# A nanobody against a glutaredoxin family protein, one change at a time

Our target was a glutaredoxin family protein.

Target sequence: MANIQHVEGQDKGKVLIYTLSTCSWCKKTKRLLKDLKVAYDYIDVDLEDMEEQDRLELIIMKFNPRASFPTIVINDTESINGYKPREIKERFK

Starting nanobody sequence: EVQLVESGGGVVQPGGSLRLSCAASGFTFRSYTMSWVRQAPGKGPEWVSRISSREGDKYYADSVKGRFTISRDNSKNTLYLQMNSLRPEDTALYYCARWDIVKQRDDSSSQGTLVTVSS

Modelled complex:
Amino acid sequence: MANIQHVEGQDKGKVLIYTLSTCSWCKKTKRLLKDLKVAYDYIDVDLEDMEEQDRLELIIMKFNPRASFPTIVINDTESINGYKPREIKERFK
Amino acid sequence: EVQLVESGGGVVQPGGSLRLSCAASGFTFRSYTMSWVRQAPGKGPEWVSRISSREGDKYYADSVKGRFTISRDNSKNTLYLQMNSLRPEDTALYYCARWDIVKQRDDSSSQGTLVTVSS
Repeated sequence: MANIQHVEGQDKGKVLIYTLSTCSWCKKTKRLLKDLKVAYDYIDVDLEDMEEQDRLELIIMKFNPRASFPTIVINDTESINGYKPREIKERFK
Repeated sequence: EVQLVESGGGVVQPGGSLRLSCAASGFTFRSYTMSWVRQAPGKGPEWVSRISSREGDKYYADSVKGRFTISRDNSKNTLYLQMNSLRPEDTALYYCARWDIVKQRDDSSSQGTLVTVSS
């Protein structure tokens, strides 16, 4: 089972971020969402076991075929693929 | 030992077709997302296509979408790339790789197969 971490903030919809724990762009994305005071969940994919990584890969690739990080999934239907500060700010203003 | 052996490259005219094969051994092939990557002379590696392990979902770079088809035969441990409507810019060394989502890289142990599309 994936280890989902929660960050408190304003409810702007269901926000789930797929990250790597060592990824600079992932850290910048988390910082930006914290500055915007957006509630979100995240999963550090690299900290999951191999079976869970395989499952998460399939999920991520449906939103982001390159499977790059971060992948920000909003309401299980749309995504922002990568650190895109202008797009992130616009989506959560 | 992980081994990936490509074949099917060659010289073809623009508009022609080639089918590449990648024979895999030394790992549980059906459990891995597999990629085709190409490297044109004097350029860096370019991801071409990826096929998932369990559902067989297929993904393509925009430059090849509609012209190339990735497939796999898990019973034969073989990955394929059907290349149609070939263009001179498709000229490259093509190699297959296992995709590693955590390392964000294609892990290859092969020399590849050369595709030349002459104008």

Every structure and every effect on binding here was predicted by computer, not measured.

## The CDR2 strand and CDR1

The first step, Y59N in the nanobody (numbered sequentially along each chain), was predicted to destabilize the complex severely. Y59, on the strand leaving CDR2, had rested against the target's M61 and P65. With the smaller, polar asparagine there, the nanobody could not be placed reliably on the target, so there were no new contacts to interpret. The starting design remained our baseline, the best design so far.

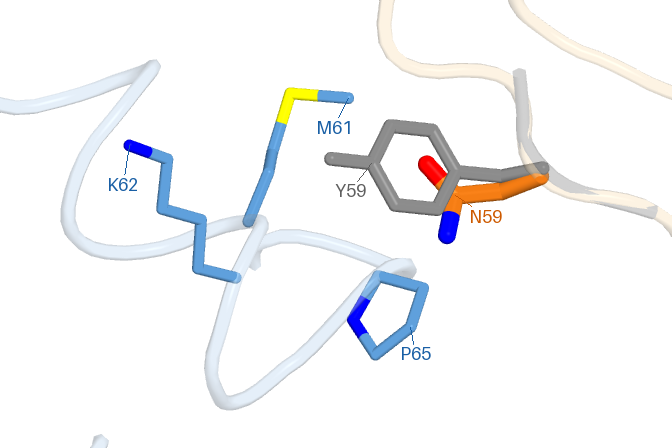
Y59N laid onto the baseline pose, with the old side chain in gray, the new one in orange, and target residues M61, K62 and P65 in blue. In every panel, a dashed line is a polar contact in that particular model; the description keeps to bonds found in a majority of the models.

At the same position, Y59F also brought a large predicted destabilization. Phenylalanine kept the ring that had met target M61 and P65 and gave up only the hydroxyl, yet no dependable binding mode emerged. The contacts did not explain why so small a change cost so much.

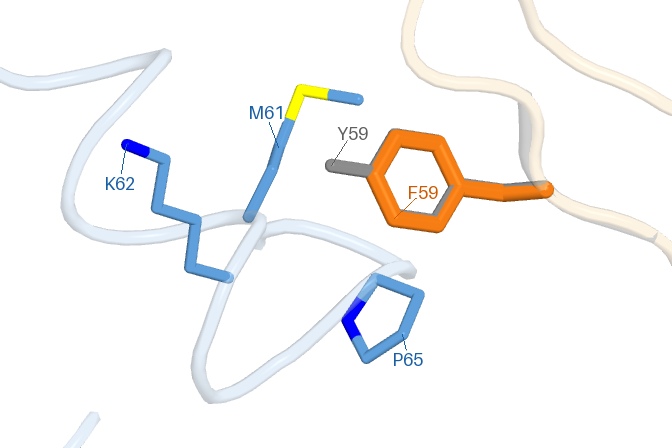
Y59F superimposed on the baseline pose, beside target M61, K62 and P65.

Over in CDR1, T33Q was predicted to destabilize the complex strongly. Threonine had done two jobs, hydrogen bonding to the target's E57 and leaning on its M61. Glutamine can form hydrogen bonds too, but this variant's position was uncertain. Perhaps the longer side chain overshot a partner that threonine reached comfortably.

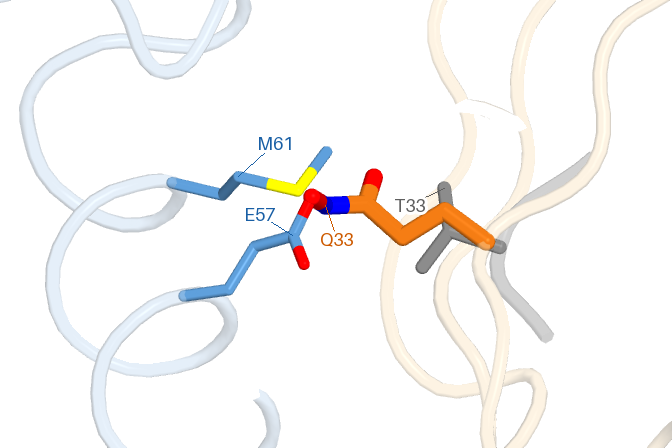
T33Q with the target's E57 and M61.

## CDR3 and the flank of CDR2

Next came I101H in CDR3, and the predicted complex was far less stable. Isoleucine had nestled among target E57, A67 and F69, spanning a helix and a loop. Histidine gave no trustworthy arrangement. A flat, polar ring was plausibly a poor substitute for a branched hydrocarbon against alanine and phenylalanine.

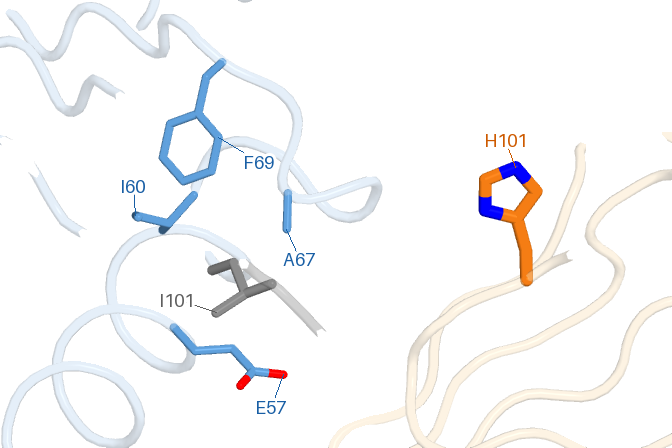
I101H laid onto the baseline pose, among target E57, I60, A67 and F69.

Changing the nanobody's own residue 57, with D57S in CDR2, was predicted to destabilize the complex sharply. The aspartate had only grazed target K62, and the serine variant could not be positioned with confidence. Losing a loose attraction to the lysine, with little surface offered in return, may have mattered, although so faint a contact was thin evidence.

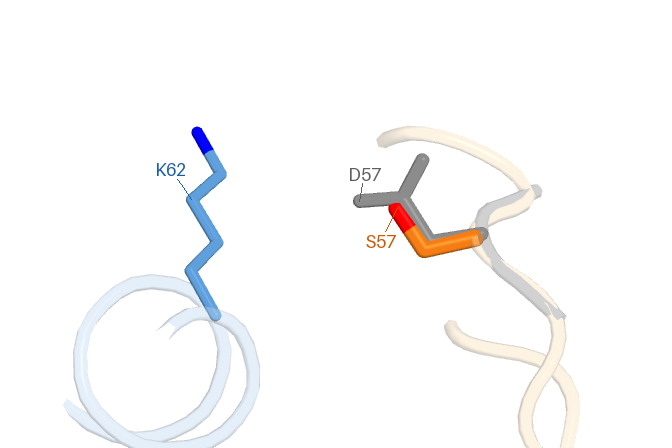
D57S overlaid on the baseline pose, near target K62.

D57G fared similarly, with a heavy loss of predicted stability. Glycine removed the side chain that had brushed target K62, and the binding mode was again unresolved. Together, the two steps suggested that shrinking this residue was unhelpful.

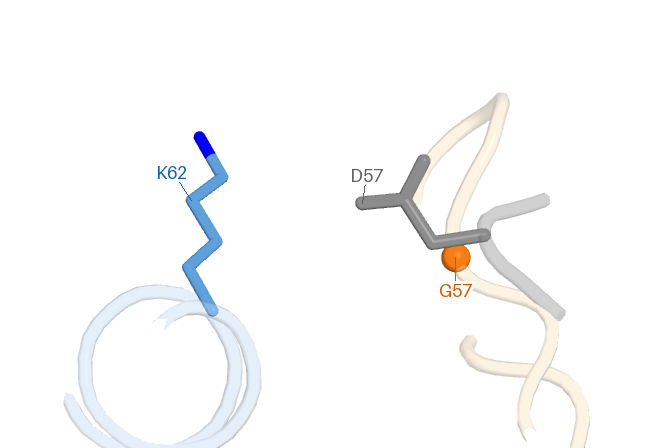
D57G on the baseline pose, with target K62.

Back in CDR3, W99Y was predicted to destabilize the complex greatly. Tryptophan had lain against A67 in the target's loop, whereas tyrosine yielded no reliable placement. Being aromatic was apparently not enough, and the breadth of the indole may have been needed to cover so small a partner.

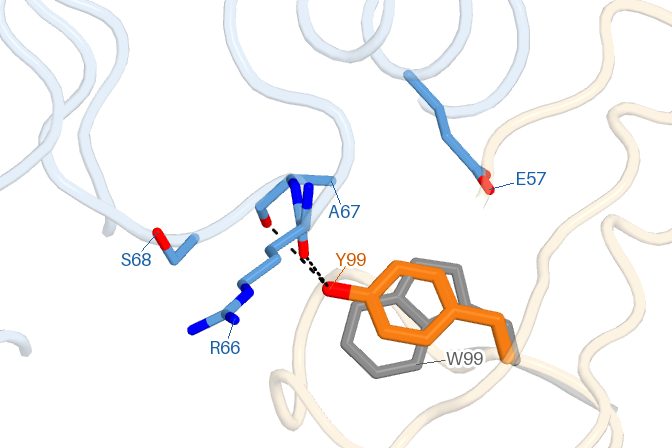
W99Y alongside target E57, R66, A67 and S68.

With K58T, on the flank of CDR2, the prediction was again a much less stable complex. The lysine had made no persistent contact with the target, and the threonine variant had no clear docking position. The contacts offered no explanation here.

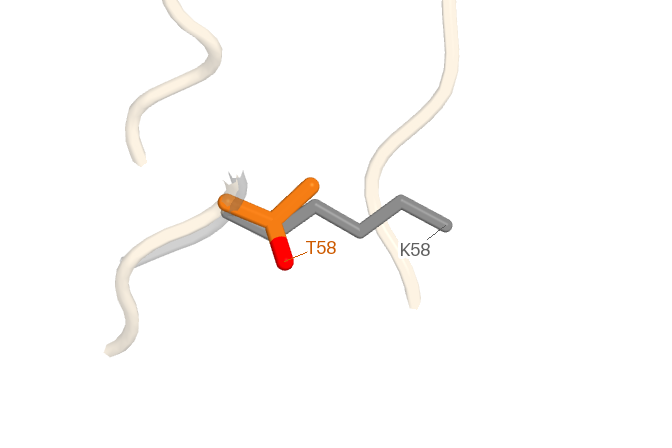
K58T, with no target residue near enough to be drawn.

W99R was predicted to destabilize the complex as well, plainly but less drastically. This time we had an interface to inspect. Arginine traded tryptophan's contact with target A67 for a salt bridge to target E57. Meanwhile, the nanobody's Y32 met target M50, and its Q104 moved a hydrogen bond from the backbone of target A67 to that of F69. The new contacts seemingly could not make up for the loosened hold around A67.

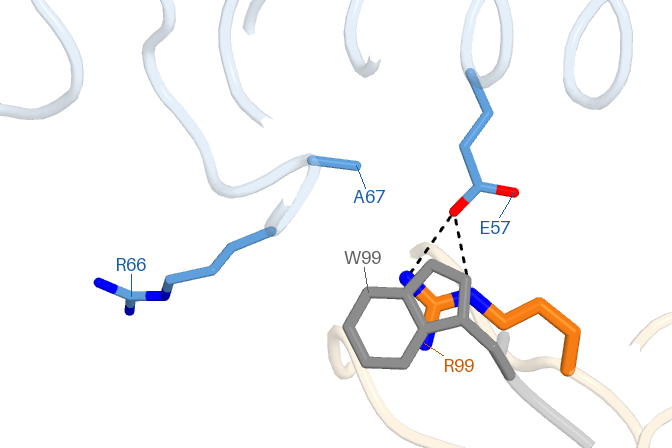
W99R with target E57, R66 and A67.

Further along CDR3, Q104G caused a steep fall in predicted stability. Glutamine had hydrogen bonded to the backbone of target A67 while lying against target F69. Glycine had no side chain for either job, which may be why no convincing complex emerged.

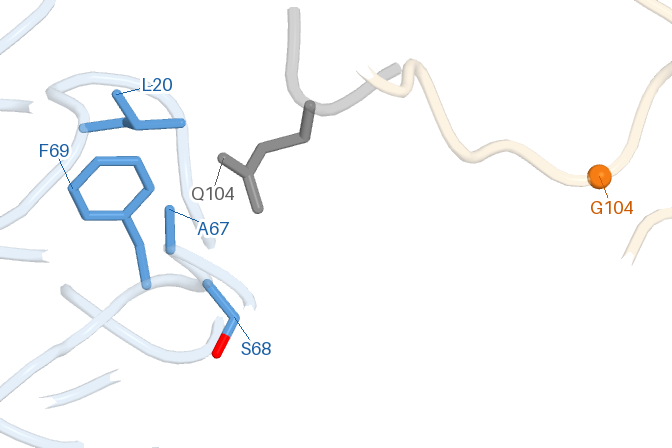
Q104G laid onto the baseline pose, beside target L20, A67, S68 and F69.

The related change Q104N was also predicted to be strongly destabilizing. Asparagine kept the amide but was one methylene shorter, and the nanobody's placement became uncertain. The likely lesson was reach, since an amide has to arrive at the target's A67 backbone at a suitable distance and angle. Our baseline was still the starting design.

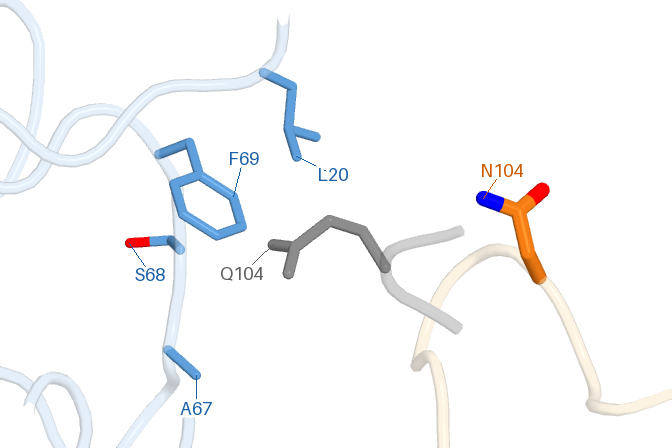
Q104N superimposed on the baseline pose, with target L20, A67, S68 and F69.

## The face opposite target M61

The next change, Y59G, was predicted to stabilize the complex, and it became the baseline. Where tyrosine had rested on target M61 and P65, glycine only skimmed P65, but the nanobody's D57 now settled against M61. One reading was that removing the side chain let CDR2 sit differently against the helix. Asparagine and phenylalanine would have disturbed tyrosine's fit without offering the same room or backbone freedom.

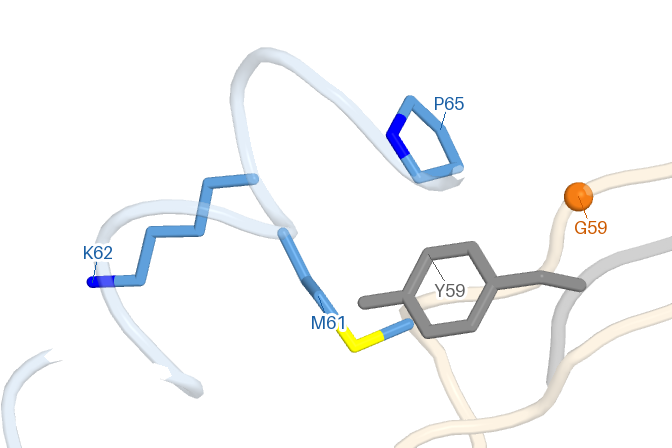
Y59G opposite target M61, K62 and P65.

On that new baseline, S53M in CDR2 was predicted to destabilize the complex badly, and it was dropped. Serine had made only glancing contact with target L58. Methionine reached target D54, but the nanobody's T33 lost its contact with target M61. A greasy side chain beside an aspartate was probably poor compensation.

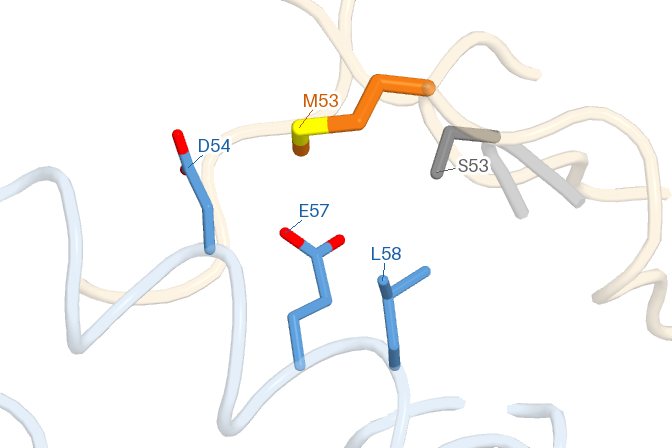
S53M with target D54, E57 and L58.

Then D57F produced a large predicted stabilization and was carried forward with Y59G. Aspartate had touched target M61, while phenylalanine lay against both M61 and K62, and the nanobody's R50 picked up a contact with M61 too. Remember that lysine has a long hydrocarbon stem beneath its charge. Together with methionine, it probably offered a nonpolar surface that a ring could cover and that serine or glycine could not.

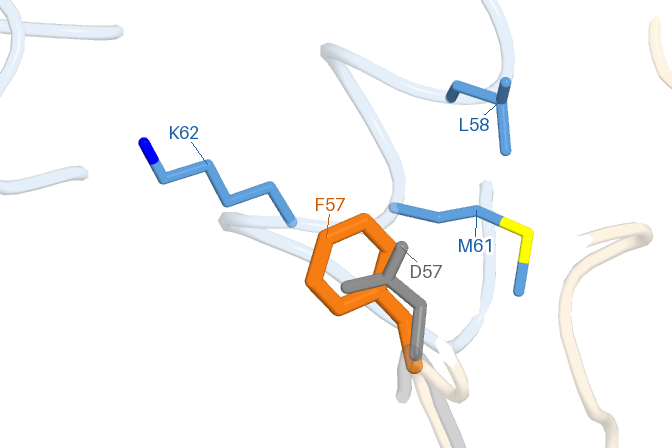
D57F beside target L58, M61 and K62.

Adding a hydroxyl, through F57Y, left predicted stability essentially unchanged. Tyrosine met target M61 and K62 just as phenylalanine had, suggesting that the ring did the work. The baseline kept F57.

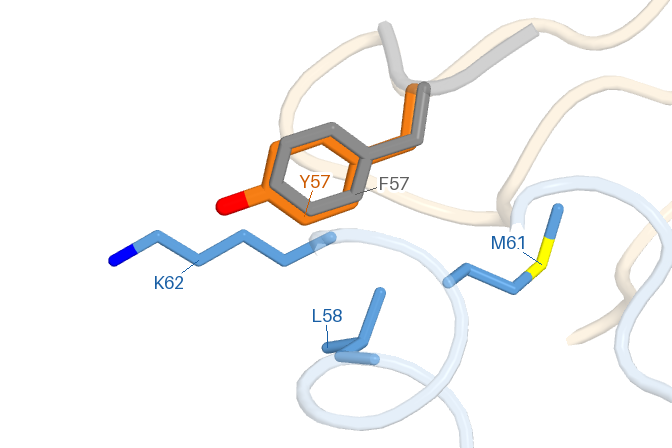
F57Y with target L58, M61 and K62.

Next door, K58M was predicted neither to stabilize nor to destabilize the complex appreciably, so lysine stayed. Both side chains merely brushed target P65, and the positive charge appeared dispensable. Threonine had been tried here on a different baseline, so we could not attribute the contrast to side-chain shape alone.

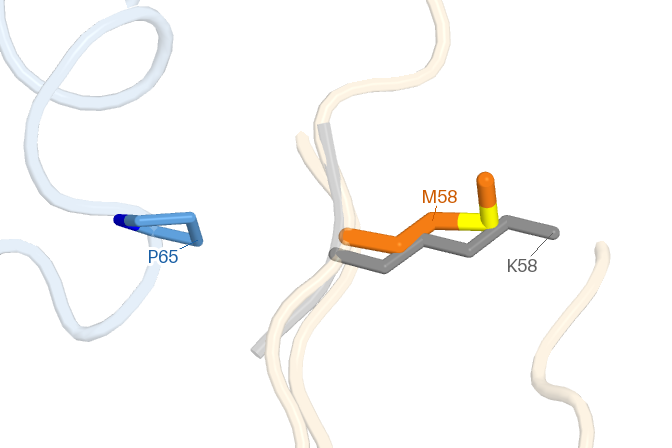
K58M near target P65.

For F57R, the prediction was a major destabilization. The ring that had covered target M61 and K62 was gone, and no credible binding mode remained. Arginine had length, but it probably lacked the right nonpolar face, and its charge may have been repelled by K62.

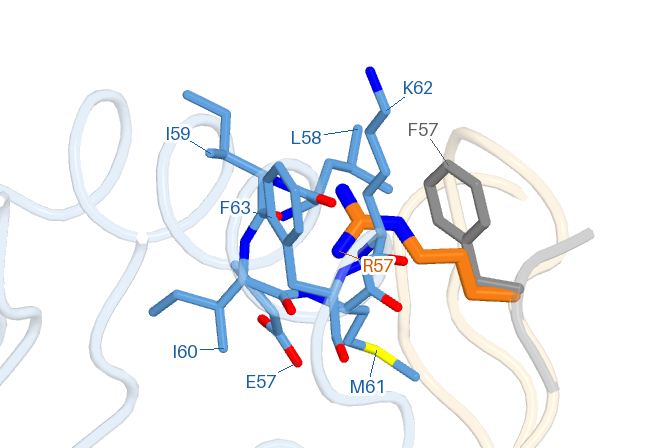
F57R laid onto the baseline pose, along target residues E57 through F63.

At the base of CDR2, R50Y was predicted to destabilize the complex severely. Arginine had lain against target M61 and hydrogen bonded to the backbone of target R66. The tyrosine variant could not be placed with any assurance. Presumably a rigid ring could not reproduce that pairing of a flexible stem with a hydrogen-bonding tip.

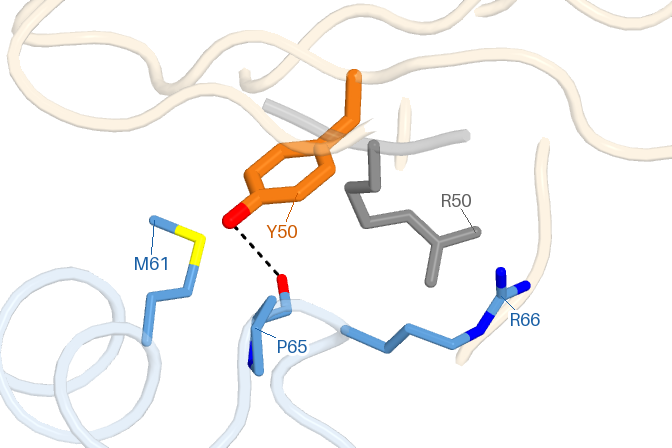
R50Y with target M61, P65 and R66.

## The interface as a whole

The best design overall carried Y59G and D57F, and its complex was predicted to be far more stable than the starting one, with a confidently modelled interface.

Final nanobody sequence: EVQLVESGGGVVQPGGSLRLSCAASGFTFRSYTMSWVRQAPGKGPEWVSRISSREGFKGYADSVKGRFTISRDNSKNTLYLQMNSLRPEDTALYYCARWDIVKQRDDSSSQGTLVTVSS

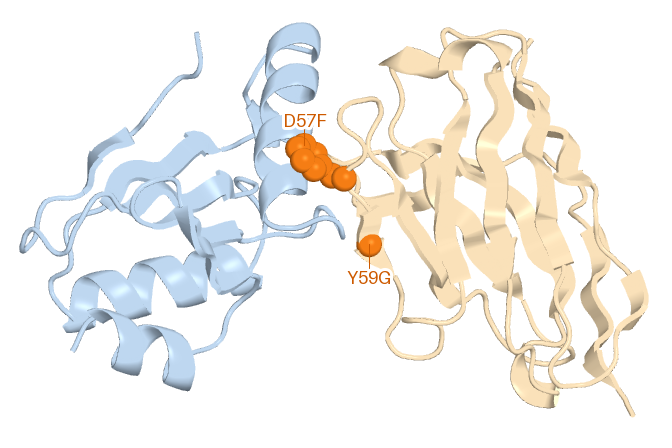
The whole final complex, with the target in pale blue, the nanobody in pale orange, and the side chains that differ from the start as orange spheres.

So what did this target want? Along its helix, the predictions favored surrounding M61, which the nanobody did with T33, R50, S52 and F57. They preferred an aromatic ring at binder position 57, either phenylalanine or tyrosine, and glycine at 59, although the rings were only tried with that glycine present. They also favored the short threonine at 33 for its hydrogen bond to target E57, and arginine at 50 for reaching the R66 backbone.

At the target's loop around A67 and F69, the predictions favored the original CDR3: a broad tryptophan at 99, a branched, hydrophobic isoleucine at 101, and a full-length glutamine at 104. The nanobody's W47, R54 and V102 completed the interface, meeting target R66, L58, and the D46 and Q53 pair, respectively, but they were never varied.

The predictions argued against small or positively charged residues at binder position 57, longer ones at 33 and 53, and shorter ones at 104. They also disfavored tyrosine at 50 or 99, histidine at 101, threonine at 58, and asparagine or phenylalanine at 59. Even a new salt bridge from position 99 counted for less than the original fit against the target's loop.